The target is a polymerase nucleotidyl transferase domain-containing protein.

Target sequence: MNKKTTDVINRLATVIAKKYRPEKIILFGSYAYGKPDEESDIDLLIVKETNRPFFERLYEVRRIASDVRRGYPFEPVVMTPRELKERLKISDQFFEDVLTRGKVLYAR

Starting nanobody, numbered sequentially like the target: QVQLQESGGGLVQAGGSLRLSCAGSGRTSGISDMAWFRQAPGKEREFVSSITFDSDYTVYRDSVKGRFTIARDNAANAVYLQMNSLKPEDTAVYYCAAQVRPDFLVYWGQGTQVTVSS

In silico complex, binder last:
């Protein structure tokens, strides 16, 4: 992964941590454990305590990230700790992969 | 496992109106939320509006509030977006999205072009 892409990912994590104040940010997908290309999404799992509806969380994160992502496709997934825990209880392969193979960019 | 098909896009003059529809097919019983996003050339995909099926709670981006209305079609697993007072800045490909519980999968449609001429 080149320096430009690493800088964008780190800036995304920093601005989201600062403005959205999540519990955790995890990089997953191609940029964490795959072979990314020019069309690959930056995939972040964002864990945030909130009672807001799903697409409203997505809207807020995309708004915060808009000036920083520099044209990179950006696909956040925003879950509460409870929602994530419930997926792990049923051994959801996607979330297990994210937590075992993903790169933690931020945790508080 | 859910397929979304948008319709209703087209060319319209500024100040005009369009109504977009998004119909779901496949395993639609688990859809909990639907939303509209849009993407103009050279720009990021941005949120437009959403509706939560259980509560009919709606959210709009600030720039469309008062001009756009999202509503659920009770007879179908579908939503529409009524777009009034259209501006050239609203020109984009509009995408429908659905979240399906309990697995939190998000499904996207193929998009429909909306072009607003001045």
């Amino acid at each position: 992964m080149n320096k430009k892409t690493t800088d964008v990912i780190n800036r995304l994590a920093t601005v989201i941590a600062k403005k959205y104040r999540p519990e955790k940010i995890i990089l997953f997908g191609s940029y964490a454990y795959g072979k990314p290309d020019e069309e690959s999404d930056i995939d972040l799992l964002i864990v945030k305590e909130t009672n807001r509806p799903f697409f409203e969380r997505l809207y807020e994160v995309r708004r915060i990230a808009s000036d920083v992502r520099r044209g990179y496709p950006f696909e956040p997934v925003v879950m509460t700790p409870r929602e994530l825990k419930e997926r792990l209880k049923i051994s959801d392969q996607f979330f297990e992969d994210v937590l075992t193979r993903g790169k933690v960019l931020y945790a508080r | 496992q859910v397929q979304l098909q948008e319709s209703g896009g087209g060319l319209v003059q500024a100040g005009g109106s369009l109504r977009l529809s998004c119909a779901g097919s496949g395993r639609t019983s688990g859809i909990s939320d639907m939303a509209w996003f849009r993407q103009a050339p050279g720009k990021e995909r941005e949120f437009v509006s959403s509706i939560t099926f259980d509560s009919d709670y709606t959210v709009y981006r600030d720039s469309v509030k008062g001009r756009f209305t999202i509503a659920r079609d009770n007879a179908a697993n579908a939503v529409y977006l009524q777009m009034n007072s259209l501006k050239p800045e609203d020109t984009a490909v509009y995408y429908c999205a659905a979240q399906v519980r309990p697995d939190f999968l998000v499904y996207w449609g193929q998009g429909t072009q909306v072009t607003v001429s001045s």

All structures and binding changes here are computed predictions, not measurements.

## Round 1: D33G, S50P, Y57R, F104Y

Together, D33G, S50P, Y57R and F104Y are expected to reduce affinity. Originally, the binder's Asp33 and Ser50 rest against target Phe55, its Tyr57 hydrogen-bonds to target Arg52, and its Phe104 meets target Phe54, Met79, Glu83 and Arg87. The variant cannot be placed reliably, so no one swap can be blamed.

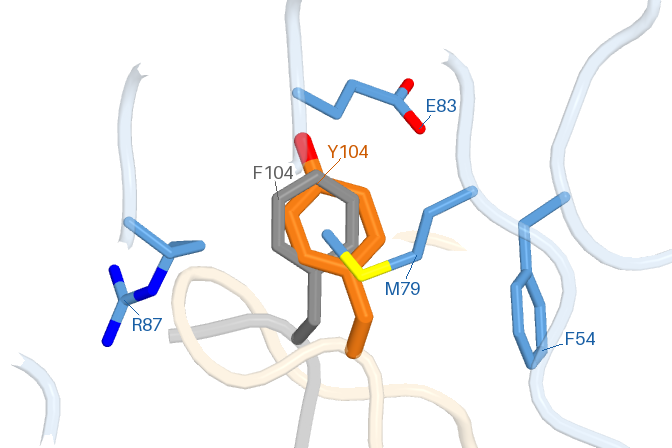
F104Y near target Phe54, Met79, Glu83 and Arg87, with the old side chain gray, the new one orange and target residues blue. In every panel, a dashed line is a polar contact in that particular model; a bond that most other predictions lack is treated as absent in the text.

## Round 2: R101Y, V106I

The CDR3 swaps R101Y and V106I are expected to enhance affinity, and both enter the running best. Binder position 101 gives up a salt bridge to target Glu83 and only grazes Glu86. Ile106 keeps valine's contacts with target Phe54 and Phe55. Its extra carbon may fit these rings more snugly, though the swaps are not tested apart.

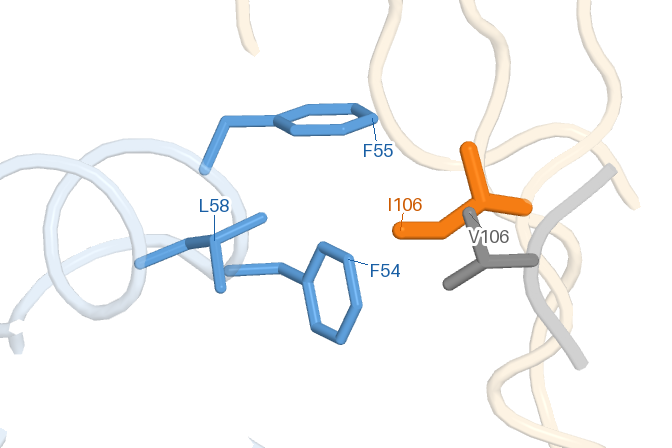
V106I beside target Phe54, Phe55 and Leu58.

## Round 3: V59R

V59R is expected to reduce affinity sharply. The binder's Val59, in CDR2, lies against target Glu56. Arginine might seem a natural partner for that acid, but no dependable complex emerges. The site may suit a compact side chain better than a long, charged one.

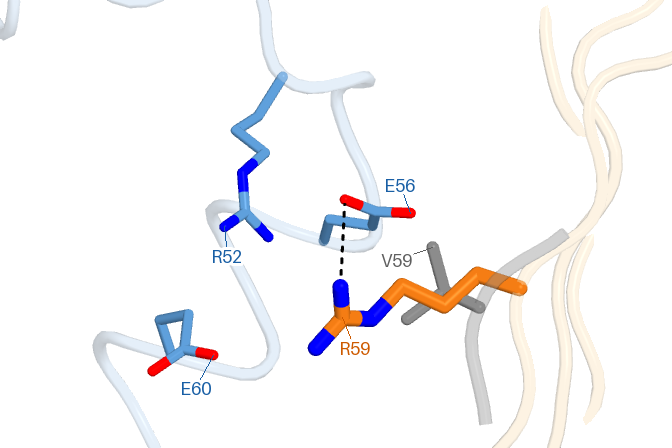
V59R near target Arg52, Glu56 and Glu60.

## Round 4: Y57I, I106V

Pairing Y57I with I106V lowers the expected affinity. The binder's Tyr57 lies against target Pro53, which isoleucine only brushes, while Val106 still reaches target Phe54 and Phe55. Elsewhere, binder Arg61 leaves target Tyr59, and binder Pro102 trades its backbone hydrogen bond to target Arg87 for simple packing. Either smaller side chain could loosen the fit.

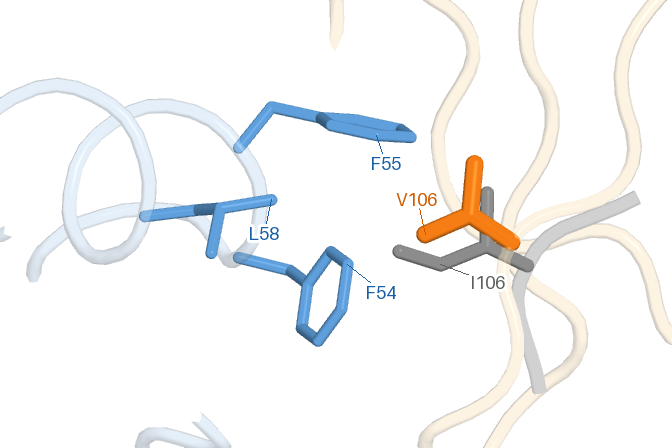
I106V beside target Phe54, Phe55 and Leu58.

## Round 5: D33K, Y57L, P102K, D103N

A large drop in affinity is predicted for D33K, Y57L, P102K and D103N. These alter binder residues touching target Phe55, Pro53 and Arg87, and the new binding mode is uncertain. Added positive charge near the target's arginines is one possible cause.

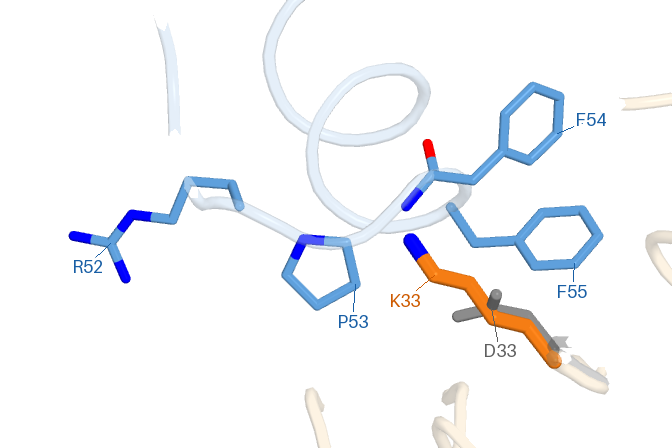
D33K laid onto the earlier design's pose, near target Arg52, Pro53, Phe54 and Phe55.

## Round 6: A97I

On its own, A97I is expected to reduce affinity greatly. The binder's Ala97, at the base of CDR3, sits against target Phe55, and with isoleucine the model finds no convincing fit. The branched side chain probably takes space the target's ring needs.

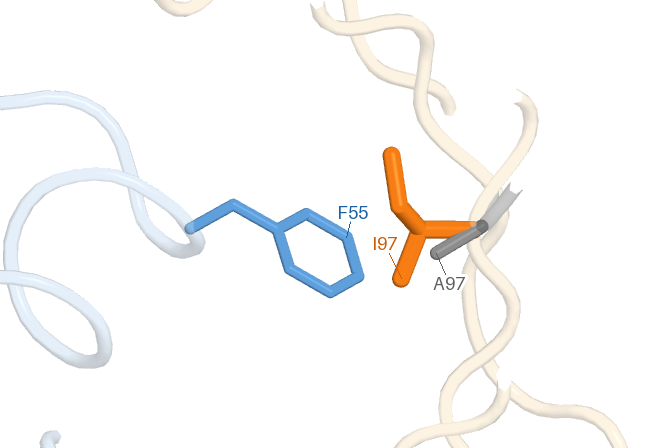
A97I beside target Phe55.

## Round 7: D56G, Y101W, D103S, I106V

With D56G, Y101W, D103S and I106V, expected affinity falls steeply. Binder position 56 has no stable target contact before or after. Trp101 now leans on target Glu83, Ser103 skims Phe95 where aspartate skimmed Arg87, and Val106 retains Phe54 and Phe55. Binder Arg61 loses target Tyr59, but these shifts do not explain so large a fall.

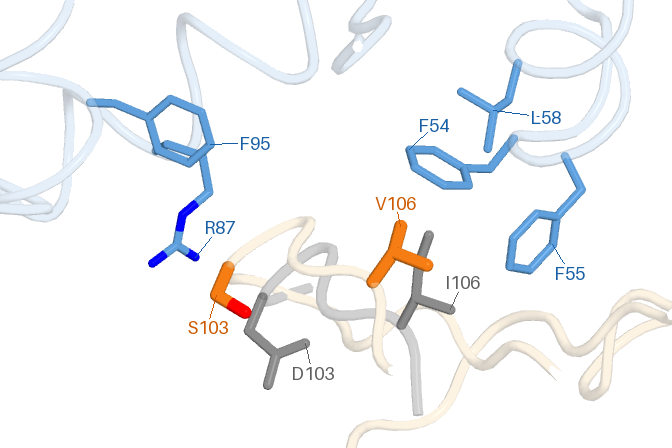
I106V and D103S with target Phe54, Phe55, Leu58, Arg87 and Phe95.

## Round 8: D33R, S50G

D33R plus S50G is expected to weaken binding severely. Both original binder residues border target Phe55, and the variant has no trustworthy placement. Arginine may crowd the ring, or glycine may remove part of its support.

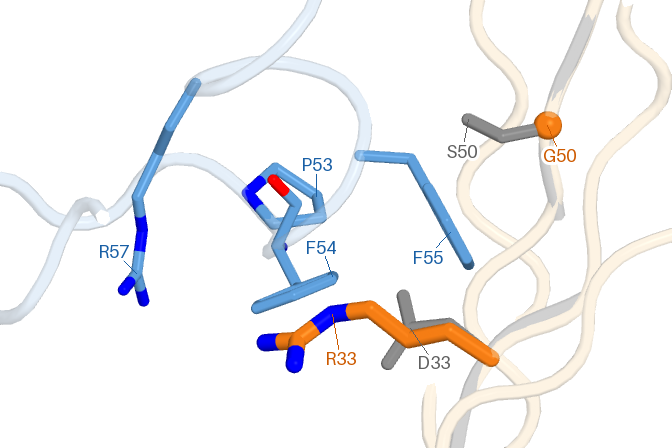
D33R and S50G laid onto the earlier design's pose, near target Pro53, Phe54, Phe55 and Arg57.

## Round 9: P102G

P102G is expected to enhance affinity and joins the running best. Glycine keeps proline's backbone hydrogen bond to target Arg87. In CDR2, binder Thr52 gains contact with target Pro53, and binder Tyr57 a hydrogen bond to target Glu56. A more flexible CDR3 may let the whole nanobody settle better.

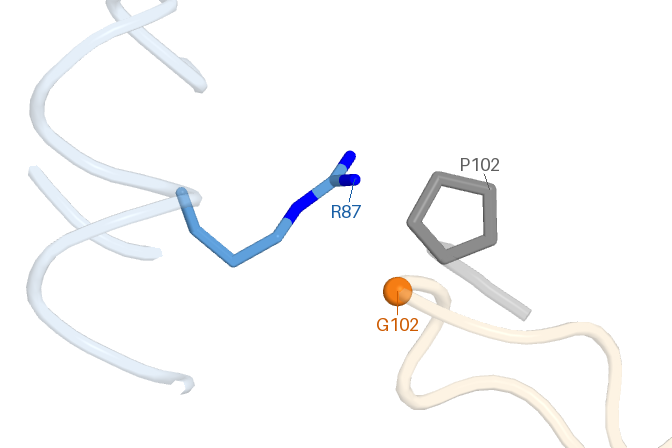
P102G beside target Arg87.

## Round 10: F104H

Predicted affinity rises with F104H, which is carried forward. By now the binder's Phe104 lies against target Val77, Phe94 and Phe95, and histidine keeps the aromatic neighbors. Binder Tyr101 gains target Glu83, while binder Thr52 slips from target Pro53. The smaller, more polar ring may suit this patch, though the contacts give no clear reason.

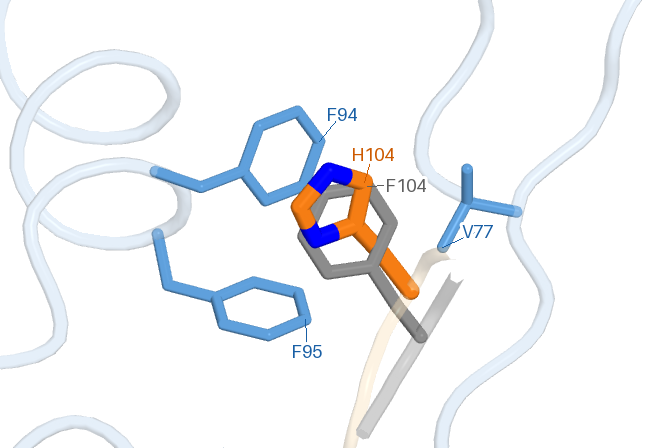
F104H with target Val77, Phe94 and Phe95.

## Round 11: S50G, T52D, V59I, A97S

The combination S50G, T52D, V59I and A97S is expected to reduce affinity substantially. Binder Ser50 and Ala97 flank target Phe55, while Thr52 and Val59 lie by target Pro53 and Glu56. The resulting complex is too uncertain to read, but disturbing the surroundings of Phe55 is a plausible cause.

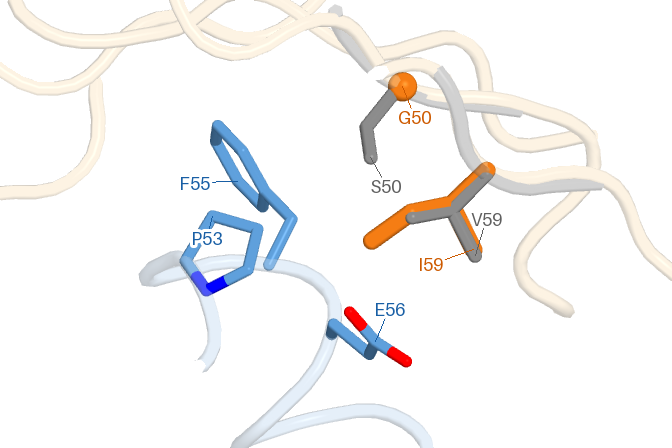
V59I and S50G laid onto the earlier design's pose, near target Pro53, Phe55 and Glu56.

## Round 12: Y101S

Y101S leaves expected affinity about the same, and the running best keeps tyrosine. The binder's Tyr101 touches target Glu83 and hydrogen-bonds to Glu86, whereas serine holds no lasting contact. The bond from binder Gly102 to target Arg87 also disappears, so these interactions appear dispensable.

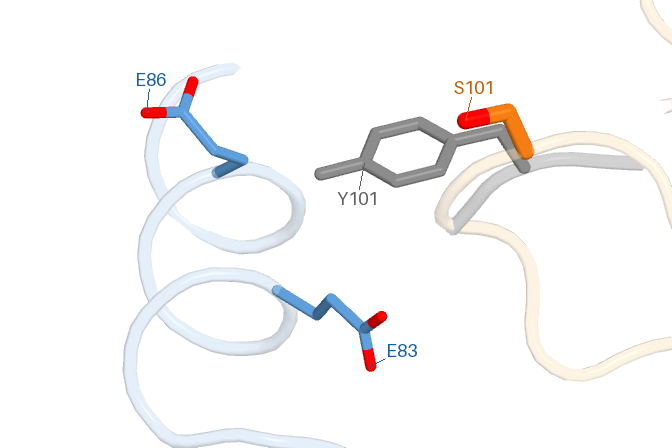
Y101S near target Glu83 and Glu86.

## Round 13: D33E, M34R, Y101D, D103S

Together, D33E, M34R, Y101D and D103S are expected to enhance affinity, giving a new running best. In CDR1, Asp33 touched only target Phe55. The longer Glu33 spans Pro53, Phe54 and Phe55 and hydrogen-bonds to the backbone of both phenylalanines. This is an attractive explanation, though the swap is not isolated.

Binder Arg34, like methionine, only grazes target Phe55. Asp101 leaves the target's glutamates, and Ser103 settles against target Arg87 as binder Gly102 loses its bond there.

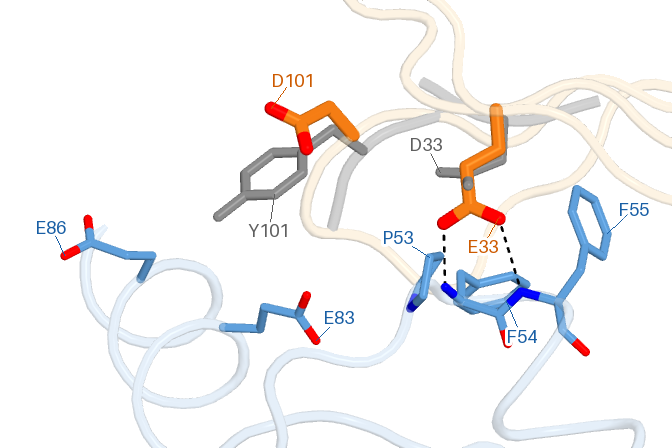
D33E and Y101D with target Pro53, Phe54, Phe55, Glu83 and Glu86.

## Round 14: E33D, A35I, Y57F, H104L

Affinity is expected to drop markedly with E33D, A35I, Y57F and H104L, and no reliable complex forms. The swaps shorten binder Glu33, add bulk beside target Phe55, remove the hydroxyl available to target Arg52 and Glu56, and replace the ring facing target Phe94 and Phe95. Any of these could contribute.

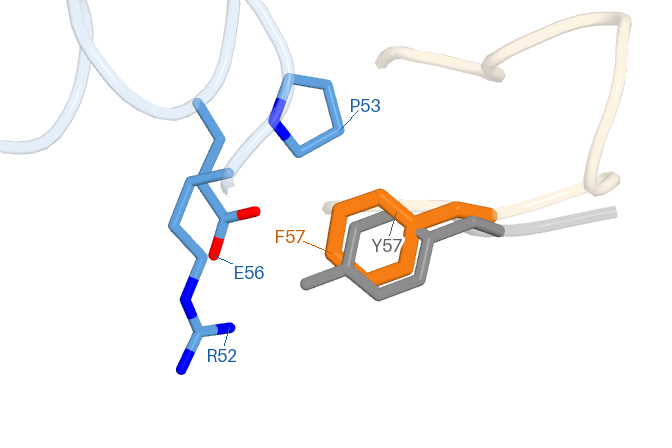
Y57F laid onto the earlier design's pose, near target Arg52, Pro53 and Glu56.

## Round 15: H104F

H104F is expected to reduce affinity, in agreement with round 10. Binder His104 contacts target Val77, Phe94 and Phe95. Phenylalanine leaves Phe94 and spreads toward Phe54, Met79, Glu83 and Arg87. Binder Gly102 regains its hydrogen bond, but binder Phe47 loses target Phe55 and binder Ser103 loses target Arg87. Broader contact at one position may come at a cost elsewhere.

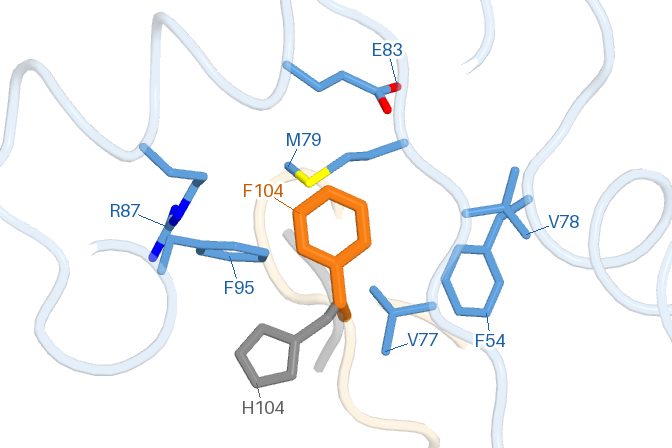
H104F with target Phe54, Val77, Val78, Met79, Glu83, Arg87 and Phe95.

## Round 16: E33Y, R34Y, Q99R, I106F

E33Y, R34Y, Q99R and I106F bring a large predicted loss of affinity. All these binder positions adjoin target Phe55, and all but 34 also meet Phe54. The variant's placement is unresolved, but bulky replacements may overfill this region, and tyrosine is unlikely to reproduce Glu33's hydrogen bonds.

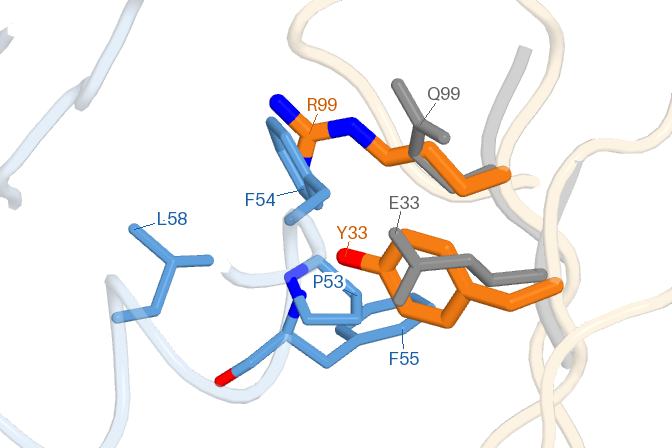
E33Y and Q99R laid onto the earlier design's pose, near target Pro53, Phe54, Phe55 and Leu58.

## Round 17: H104F, I106V

Combining H104F with I106V is expected to reduce affinity. Binder Phe104 meets target Phe54, Met79 and Phe95, abandoning Val77 and Phe94, while Val106 keeps isoleucine's partners. Binder Ser103 again loses target Arg87 as Gly102 bonds to it. H104F is unfavorable alone, so valine's share is unclear.

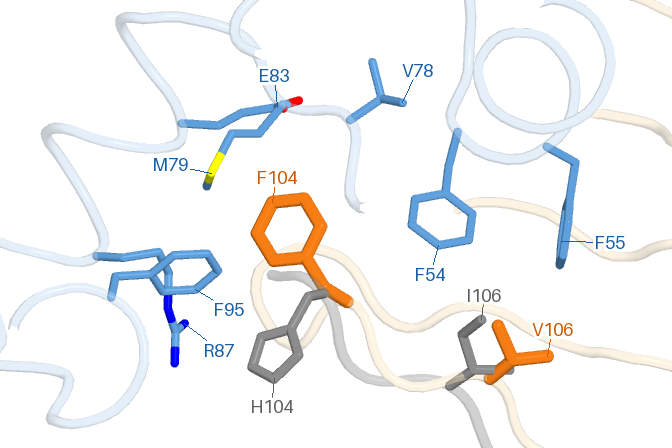
H104F and I106V with target Phe54, Phe55, Val78, Met79, Glu83, Arg87 and Phe95.

## Round 18: S50Y

S50Y is expected to reduce affinity sharply. Binder Ser50 touches only target Phe55, while tyrosine also reaches Pro53 and hydrogen-bonds to Glu56. However, binder Phe47, Val59 and Arg61 lose target Phe55, Glu56 and Tyr59, respectively. The large ring seems to wedge the surfaces apart.

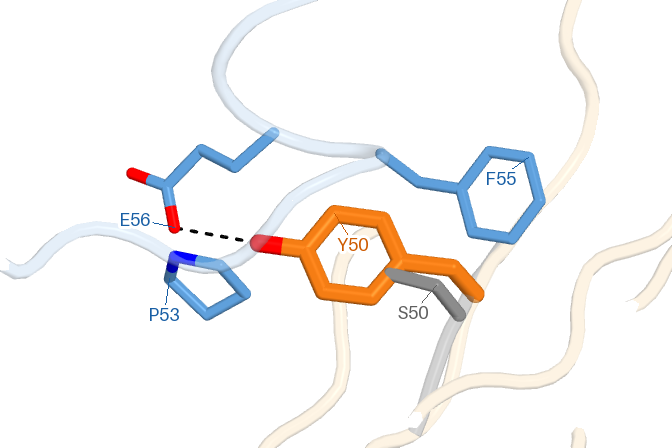
S50Y with target Pro53, Phe55 and Glu56.

## The final design

The best design overall comes from round 13. It carries D33E, M34R, R101D, P102G, D103S, F104H and V106I, has a confidently modelled interface, and is expected to bind far more tightly than the start.

Final sequence: QVQLQESGGGLVQAGGSLRLSCAGSGRTSGISERAWFRQAPGKEREFVSSITFDSDYTVYRDSVKGRFTIARDNAANAVYLQMNSLKPEDTAVYYCAAQVDGSHLIYWGQGTQVTVSS

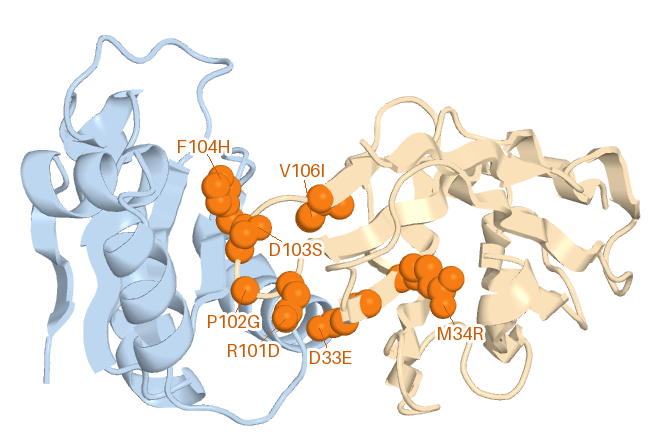
The final complex, with the target pale blue, the binder pale orange and side chains that differ from the start as orange spheres.

## What this target wants

The predictions favor a close-fitting pocket around target Phe54 and Phe55. On the binder, small Ala35, Ser50 and Ala97 leave room for Phe55, while Phe37, Phe47, Gln99 and Ile106 complete the lining. Glu33 reaches the target's backbone there, although its benefit is seen only alongside other swaps.

Around this core, the favored design sets binder Tyr57 against target Arg52, Pro53 and Glu56, and compact Val59 against Glu56. Its framework adds a salt bridge from Glu44 to target Arg69 and contacts with target Tyr59. In CDR3, the predictions prefer flexible glycine to proline at 102, and histidine to phenylalanine at 104, facing target Val77, Phe94 and Phe95. Position 101 appears to need no target contact.

They disfavor bulk at binder positions 50 and 97 and arginine at 59. Extra contacts from one side chain are no sign of higher predicted affinity, especially when its neighbors lose theirs.